# Nanobody substitutions against a DUF7660 domain-containing protein

The target was a DUF7660 domain-containing protein from Flavobacterium magnum.

Target sequence: MDTRIEATKNIRTRQDFIVFLNELLLEYRANGPEWENNNLENFLSALADCAEGIDGFYANTQPQMNAEEASWKIFADILMSARIYE

Starting nanobody, numbered sequentially rather than by an antibody scheme: QVQLQESGGGLVQAGGSLRLSCAASERDSNVVGIGWFRQAPGREREFLAQITRIIGSRYYAESVKDRTTISRDNAKNTVYLEMNNLNADDTGIYFCAALVLGEGVGKQEYKYWGQGTQVTVSS

Co-folded model of the target and the binder:
Amino acid sequence: MDTRIEATKNIRTRQDFIVFLNELLLEYRANGPEWENNNLENFLSALADCAEGIDGFYANTQPQMNAEEASWKIFADILMSARIYE
Amino acid sequence: QVQLQESGGGLVQAGGSLRLSCAASERDSNVVGIGWFRQAPGREREFLAQITRIIGSRYYAESVKDRTTISRDNAKNTVYLEMNNLNADDTGIYFCAALVLGEGVGKQEYKYWGQGTQVTVSS
Repeated sequence: MDTRIEATKNIRTRQDFIVFLNELLLEYRANGPEWENNNLENFLSALADCAEGIDGFYANTQPQMNAEEASWKIFADILMSARIYE
Repeated sequence: QVQLQESGGGLVQAGGSLRLSCAASERDSNVVGIGWFRQAPGREREFLAQITRIIGSRYYAESVKDRTTISRDNAKNTVYLEMNNLNADDTGIYFCAALVLGEGVGKQEYKYWGQGTQVTVSS
């Protein structure tokens, strides 16, 4: 559970996010069939749901985070959650 | 530019373990991860394990995943490879390499390579 928090803790800049996306691509290539949301439709649906619920996630795990202030870290958190959202 | 230096090779008894270090001299903002490879004489270079830079995801070749661990120490800019239960087939030169963003969508390549460290497993 804390792997999602650890995975994105150091994302600050656009370059960090670019590297993160490429790492996420590598993860999909290696283990994509094990993602809960492993097709485009399911993943897009999960992204929307995770974006809607990210404030609750932060309230429970990272209360200093403000879901209303867009950042590269928030985008990465939504992407990480969408892989496994049910 | 990234310069990589492997250390920790040498002679190991069969059934023993190895712990290799890969020290990086600089960081490149395009580095996605560090991988470990090995090459036995007369064979192609074989992927063993990879750890990614931001997420820290760990990937292992199926043939070694049950006895291999990759890890990192960010304070030392060092990536480690541990492998247990060694046998003669593990003899070879072990290399670390930096996986770097390429110039296309989804293109990554192992661009920077260390010079390698010899591991010899005695029977």

All structures and outcomes described here were computed, not measured.

## 1. Variant S57T

When S57T was introduced, the predicted complex with the target was tighter. Ser57, in the binder's CDR2, had only grazed target Glu27, whereas Thr57 packed against it and formed a hydrogen bond. The added methyl group may have helped hold the hydroxyl toward the carboxylate. Binder Tyr59 also shifted its hydrogen bond from the backbone of target Glu27 to that of Leu26. S57T was carried forward.

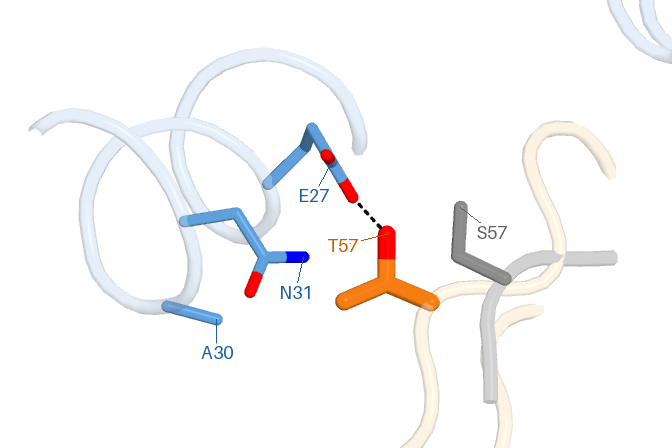
S57T, with the old side chain in gray, the new one in orange, and target Glu27, Ala30 and Asn31 in blue. Dashes in these pictures mark polar contacts in a single prediction; the description keeps to bonds found in a majority of the models.

## 2. Variant T52S/I54V

T52S/I54V was a probable large impairment to predicted binding. In CDR2, Thr52 had packed against and hydrogen-bonded to target Glu23, while Ile54 lay against target Val19, Phe20 and Glu23. The variant could not be placed reliably on the target. Both substitutions shortened a side chain and may have loosened the fit around Glu23, but their effects could not be separated. Neither was kept.

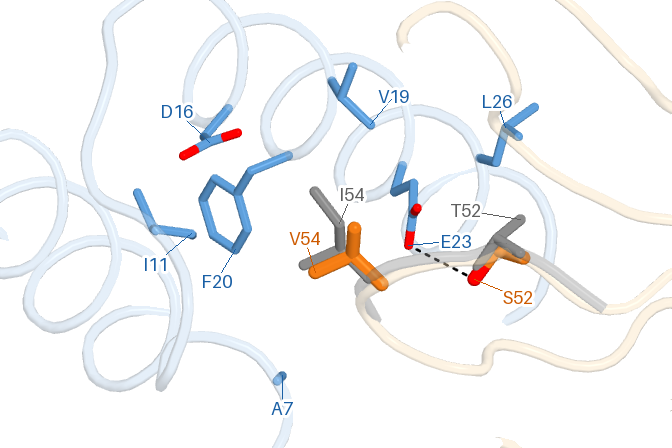
T52S/I54V with target residues including Val19, Phe20 and Glu23.

## 3. Variant T52V

Upon T52V, the complex was predicted to form much less readily, and no dependable binding arrangement emerged. Valine has nearly the shape of threonine but a methyl in place of the hydroxyl. The result therefore suggested that the hydrogen bond to target Glu23 mattered, and that a nonpolar group was poorly suited beside that carboxylate. The binder retained Thr52.

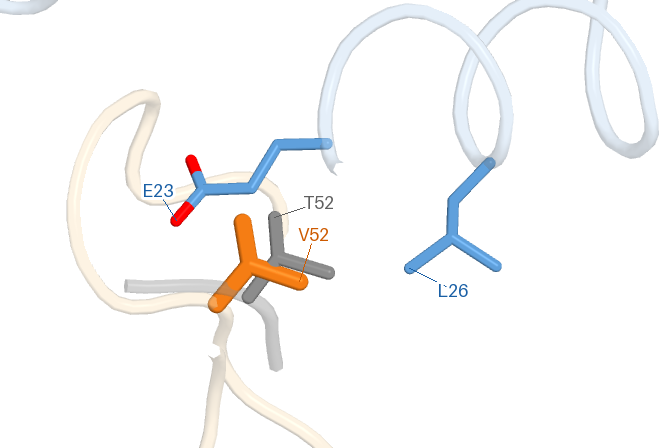
T52V beside target Glu23 and Leu26.

## 4. Variant N30H/Q108Y

N30H/Q108Y likely left complex formation about the same in the model. In CDR1, Asn30 had hydrogen-bonded to target Gln15, which His30 only brushed. In CDR3, Tyr108 preserved the glutamine's hydrogen bond to target Asn22 and its packing against Leu26, and added packing against Asn22 and a bond to its backbone. The substitutions may have offset each other, or each may have mattered little. The pair was not adopted.

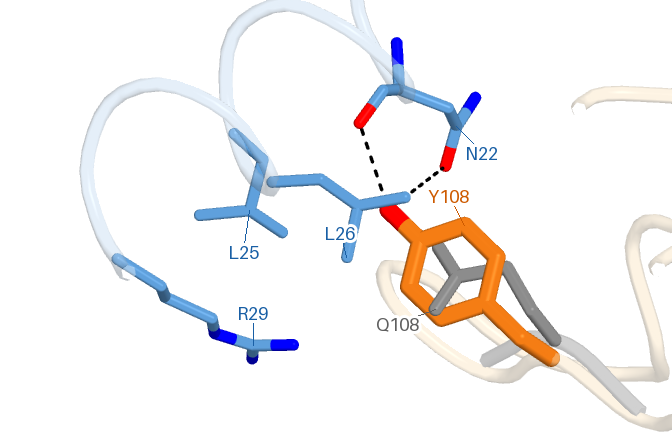
Q108Y with target Asn22, Leu25, Leu26 and Arg29.

## 5. Variant N30T

Compared with the best design so far, N30T produced roughly equivalent predicted binding. The hydrogen bond from binder Asn30 to target Gln15 gave way to glancing contacts between Thr30 and target Gln15 and Val19. That bond apparently contributed little, perhaps because water could satisfy the same polar groups. Asn30 stayed in place.

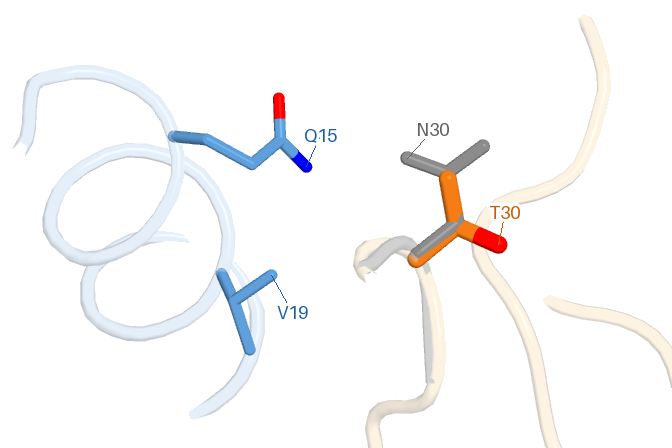
N30T near target Gln15 and Val19.

## 6. Variant V31L/I54K

Following V31L/I54K, the binder was expected to bind the target more tightly. CDR1 position 31 only skimmed target Val19 with either side chain. Lys54 kept the isoleucine's packing against target Val19, Phe20 and Glu23 and its backbone hydrogen bond to Glu23, and also reached Ala7 and Ile11. Binder Val32 stopped packing against Glu23.

The long hydrocarbon stem of lysine plausibly covered more of this nonpolar patch, although a contribution from Leu31 could not be excluded. Both substitutions were carried forward.

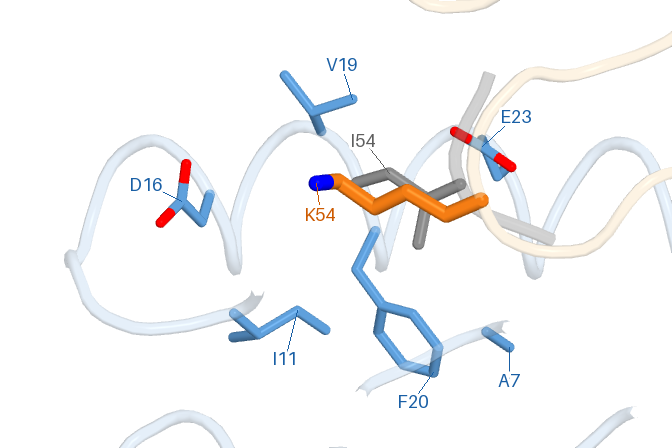
I54K with target Ala7, Ile11, Asp16, Val19, Phe20 and Glu23.

## 7. Variant Q50Y/L101G

When Q50Y/L101G was introduced, the modelled complex was weaker. In CDR2, Tyr50 packed against target Leu26, which Gln50 had scarcely reached. In CDR3, Leu101 had rested on target Val19 and Asn22, but glycine made no lasting contact. Binder Thr52 gained packing against Leu26 while binder Gln108 lost it, and binder Tyr59 no longer packed against target Ala30. Removing the leucine may have outweighed the gains, though this variant alone could not show that. Both substitutions were dropped.

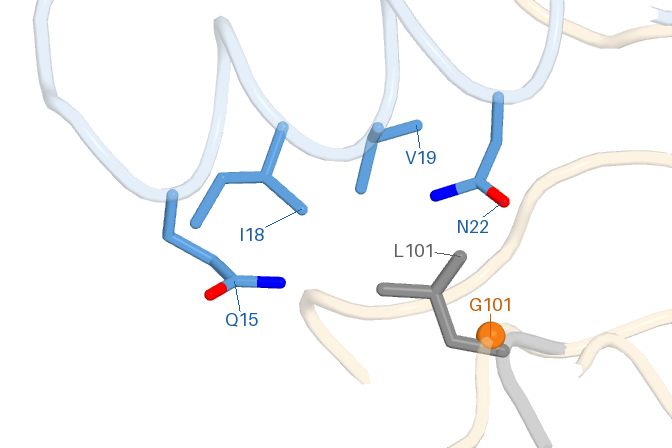
L101G with target Gln15, Ile18, Val19 and Asn22.

## 8. Variant S29I/V32I

For S29I/V32I, the prediction was a probable severe impairment. Both CDR1 residues had made only faint contacts, Ser29 with target Gln15 and Val19, and Val32 with target Val19, Glu23 and Leu26. The variant had no reliable placement, so contacts could not explain the result. Larger branched side chains might have crowded the interface or reshaped the loop. Neither was retained.

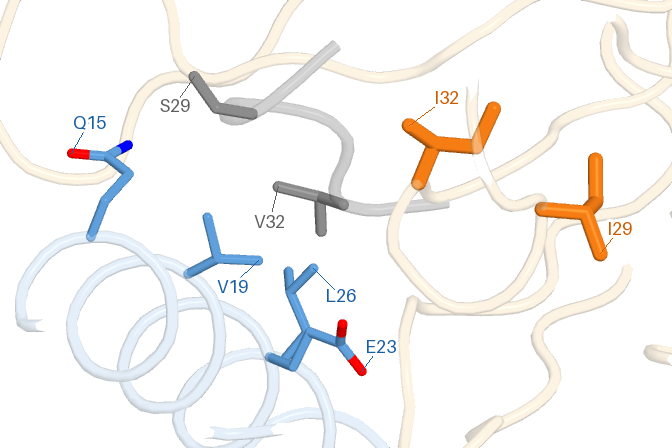
S29I/V32I laid onto the earlier design's pose, with target Gln15, Val19, Glu23 and Leu26.

## 9. Variant K54V/Y59L

Upon K54V/Y59L, the complex was computed to form less readily. Binder Val54 kept the backbone hydrogen bond to target Glu23 and packing against Ala7 and Glu23, but lost the lysine's packing against Ile11, Val19 and Phe20. Binder Tyr59 had leaned on target Ala30, whereas Leu59 found no stable partner. Binder Val32 regained packing against Glu23. Reduced nonpolar coverage at either substituted position could have explained the decline, and the best design so far was unchanged.

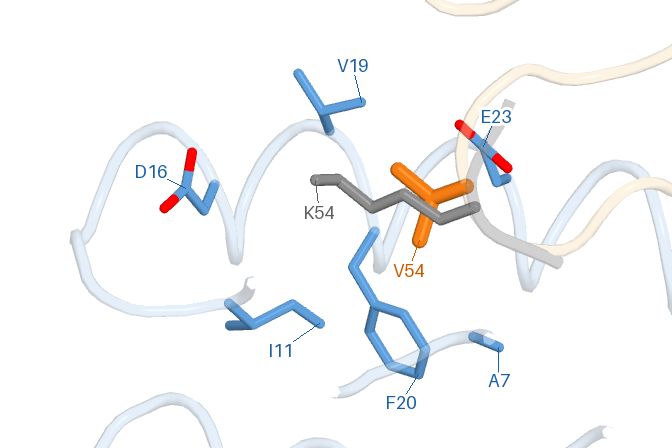
K54V with target residues including Ala7, Ile11, Val19 and Phe20.

## 10. Variant I55E/T57N

I55E/T57N likely disfavored complex formation strongly, and the model gave no trustworthy bound structure. In CDR2, Ile55 had nestled among target Phe20, Glu23, Leu24, Glu27 and Met80, while Thr57 hydrogen-bonded to Glu27. Glutamate would bring a negative charge into a nonpolar site flanked by acidic residues, and asparagine might not reproduce the threonine's geometry. Either could have been responsible, and both were discarded.

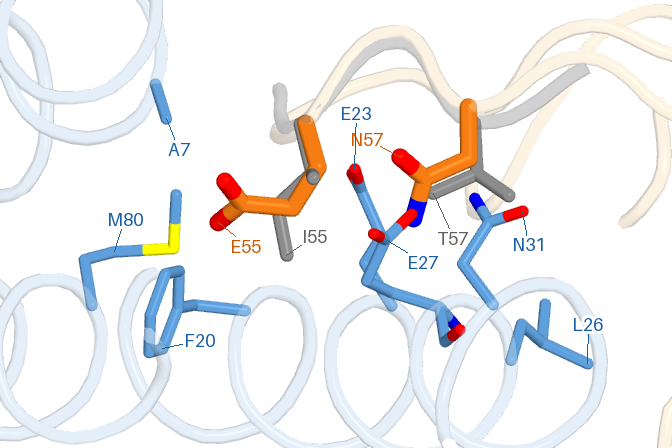
I55E/T57N superimposed on the earlier design's pose, with target residues including Phe20, Glu23, Glu27 and Met80.

## 11. Variant K54R/Y59I

Against the best design so far, K54R/Y59I produced about equivalent modelled binding. Binder Arg54 still packed against target Ala7, Ile11 and Glu23 and kept its backbone hydrogen bond, but traded packing against Val19 and Phe20 for a salt bridge with Asp16. Binder Ile59 only grazed target Ala30, where the tyrosine had packed. Another long, basic side chain thus seemed acceptable at position 54, and Tyr59 seemed dispensable in its company. The variant was not carried forward.

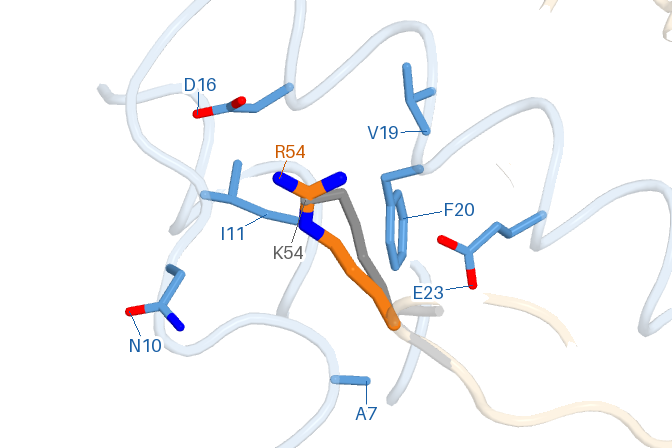
K54R with target residues including Ala7, Ile11, Asp16 and Glu23.

## 12. Variant V32H

Following V32H, the binder was predicted to bind much less tightly. Val32 had lightly touched target Val19, Glu23 and Leu26. His32 packed against Asn22, Glu23 and Leu26, while binder Gln108 lost its packing against Leu26. Closer contact did not help here, possibly because a bulky polar ring was wedged into space better suited to a small nonpolar group. Val32 was retained.

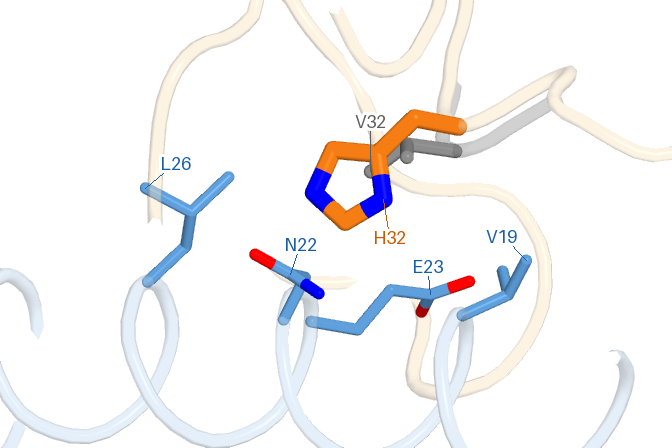
V32H with target Val19, Asn22, Glu23 and Leu26.

## 13. Variant L101G

When L101G was introduced alone, the computed complex was weaker. The leucine's packing against target Val19 and Asn22 disappeared. New packing by binder Val32, Thr52 and Val105, against target Asn22, Leu26 and Leu21 respectively, did not compensate. This substitution was therefore harmful even without Q50Y, probably through lost nonpolar contact and perhaps a more flexible CDR3. Leu101 was kept.

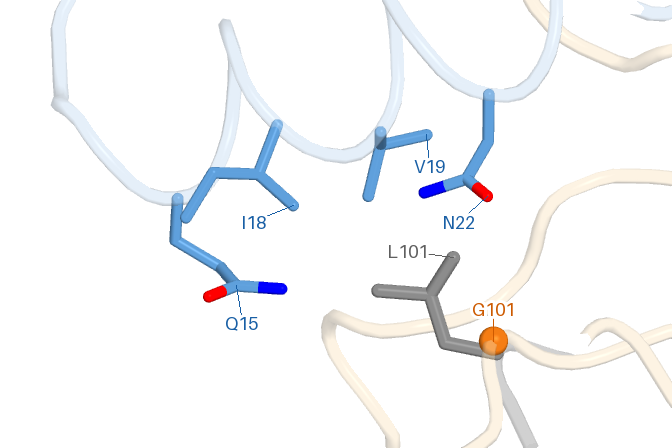
L101G beside target Gln15, Ile18, Val19 and Asn22.

## 14. Variant T57I

T57I was a probable major impairment to modelled binding. Ile57 still packed against target Glu27 but had no hydroxyl with which to hydrogen-bond to it. Neighboring binder residues also shifted: Lys54 exchanged packing against target Ile11 and Phe20 for a salt bridge with Asp16, Ile55 packed against target Ala7 instead of Glu27, and Tyr59 bonded to the Glu27 backbone. Packing alone apparently could not replace the threonine's polar interaction, and Thr57 stayed.

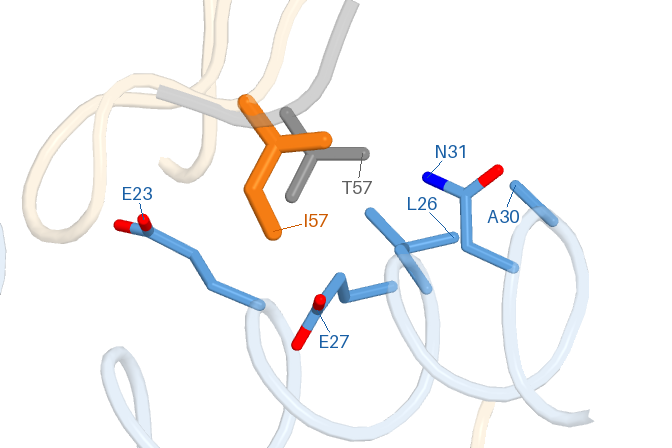
T57I with target Glu23, Leu26, Glu27, Ala30 and Asn31.

## 15. Variant T57R

Relative to the best design so far, T57R produced far looser predicted binding. Despite its complementary charge, Arg57 only brushed target Glu27 and Asn31, losing the threonine's hydrogen bond and packing. Binder Lys54 lost packing against target Ile11, as did binder Ile55 against Glu27. A salt bridge from Lys54 to target Asp16 and hydrogen bonds from binder Gly106 and Gln108 to target Arg29 did not make up the difference. Arginine was probably too long for this site and was not adopted.

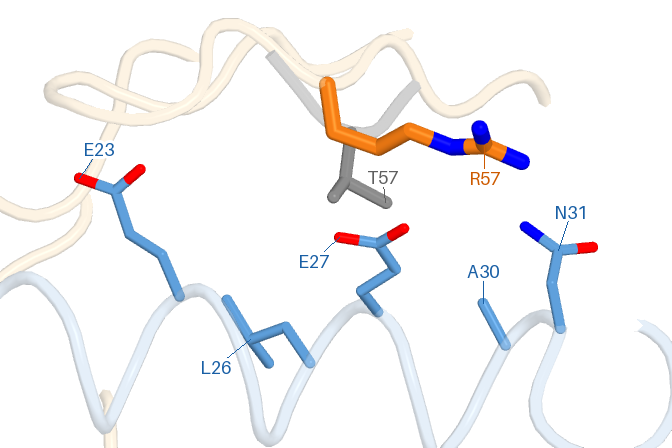
T57R with target residues including Glu27 and Asn31.

## 16. Variant N30S

Following N30S, the binder was expected to bind about as tightly as the best design so far. Ser30 lacked the asparagine's hydrogen bond to target Gln15 and made only slight contact with Gln15 and Val19. As with threonine, the position appeared to tolerate a small polar replacement. The best design so far was unchanged.

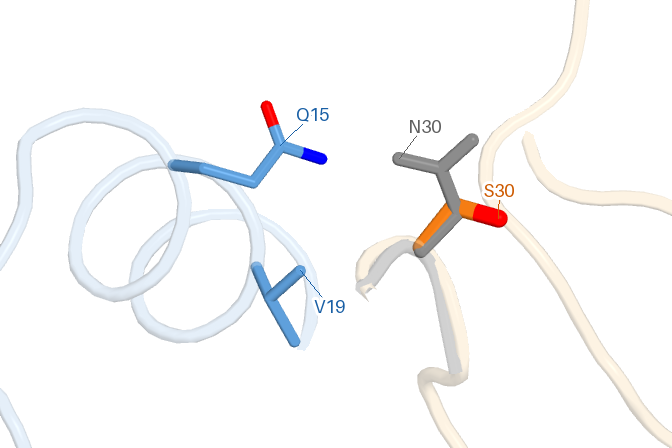
N30S near target Gln15 and Val19.

## 17. Variant N30S/K107T

When N30S/K107T was introduced, the predicted complex was tighter. This time Ser30 hydrogen-bonded to target Gln15, as Asn30 had. In CDR3, position 107 only skimmed target Asn22, whether lysine or threonine. Because N30S alone had been neutral, the gain appeared to require K107T, by itself or together with Ser30, although the contacts did not reveal why. Both substitutions were carried forward.

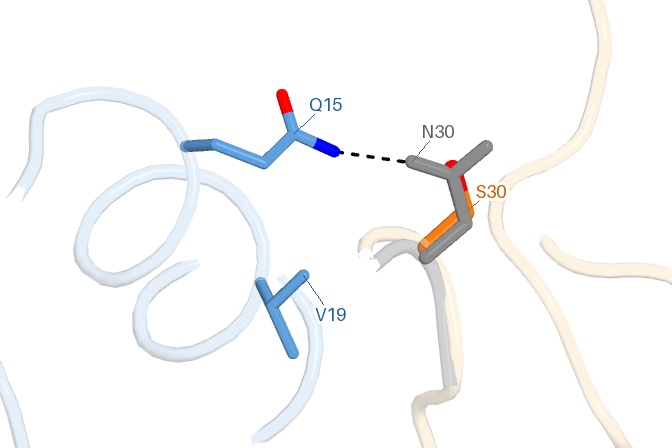
N30S with target Gln15 and Val19.

## 18. Variant T57I with Ser30 and Thr107

Upon T57I in the updated binder, the complex was predicted to form far less readily. Ile57 again packed against target Glu27 without the hydrogen bond. As before, binder Ile55 traded packing against Glu27 for Ala7, binder Lys54 gained a salt bridge with target Asp16, and binder Tyr59 bonded to the Glu27 backbone. The repeat supported the inference that position 57 needed a compact hydrogen-bond donor. Thr57 was retained.

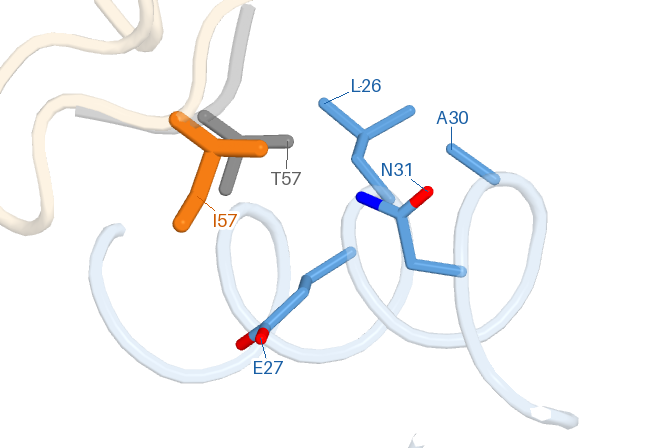
T57I with target Leu26, Glu27, Ala30 and Asn31.

## The best design and what the predictions favored

The best design overall was variant 17, which carried N30S/V31L/I54K/S57T/K107T. It was predicted to bind far better than the starting nanobody, and its interface was modelled with confidence.

Final sequence: QVQLQESGGGLVQAGGSLRLSCAASERDSSLVGIGWFRQAPGREREFLAQITRKIGTRYYAESVKDRTTISRDNAKNTVYLEMNNLNADDTGIYFCAALVLGEGVGTQEYKYWGQGTQVTVSS

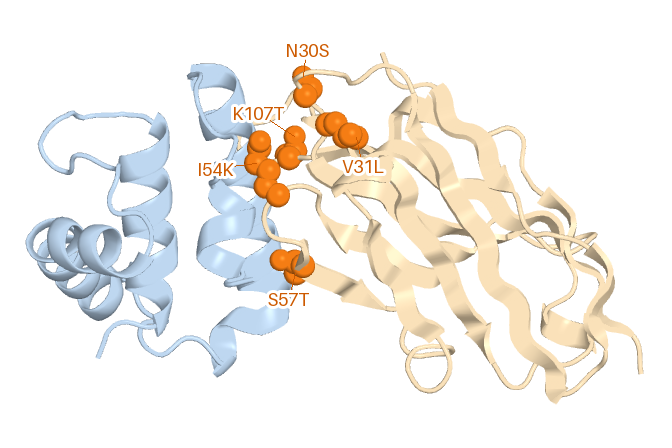
The whole final complex, with the target in pale blue, the binder in pale orange, and side chains that differ from the start as orange spheres.

The predictions favored a binder whose CDR2 gripped the target helix around Glu23 and Glu27. The backbones of binder Arg53, Lys54 and Ile55 hydrogen-bonded to Glu23, as did Thr52, while Thr57 bonded to Glu27. Threonine was the preferred residue tried at both 52 and 57, probably because it combined a hydroxyl with compact packing. The favored designs also had a long, basic side chain at 54, reaching toward target Ile11, and nonpolar Ile55 against target Phe20, Leu24 and Met80.

In CDR3, the predictions favored a nonpolar side chain at 101, where leucine covered target Ile18, Val19 and Asn22. Position 108 accommodated glutamine or, alongside His30, tyrosine, each bonding to target Asn22 and packing against Leu26. Thr107 was favored in the presence of Ser30. In CDR1, Ser30 and the backbone of Ser29 bonded to target Gln15, though position 30 accepted several polar residues.

The predictions argued against valine at binder position 52, isoleucine or arginine at 57, histidine at 32 and glycine at 101. Valine at 54, glutamate at 55 and isoleucines at 29 and 32 were also disfavored, but only as parts of paired substitutions. Extra contacts elsewhere did not compensate for losing the threonine hydrogen bond to target Glu27.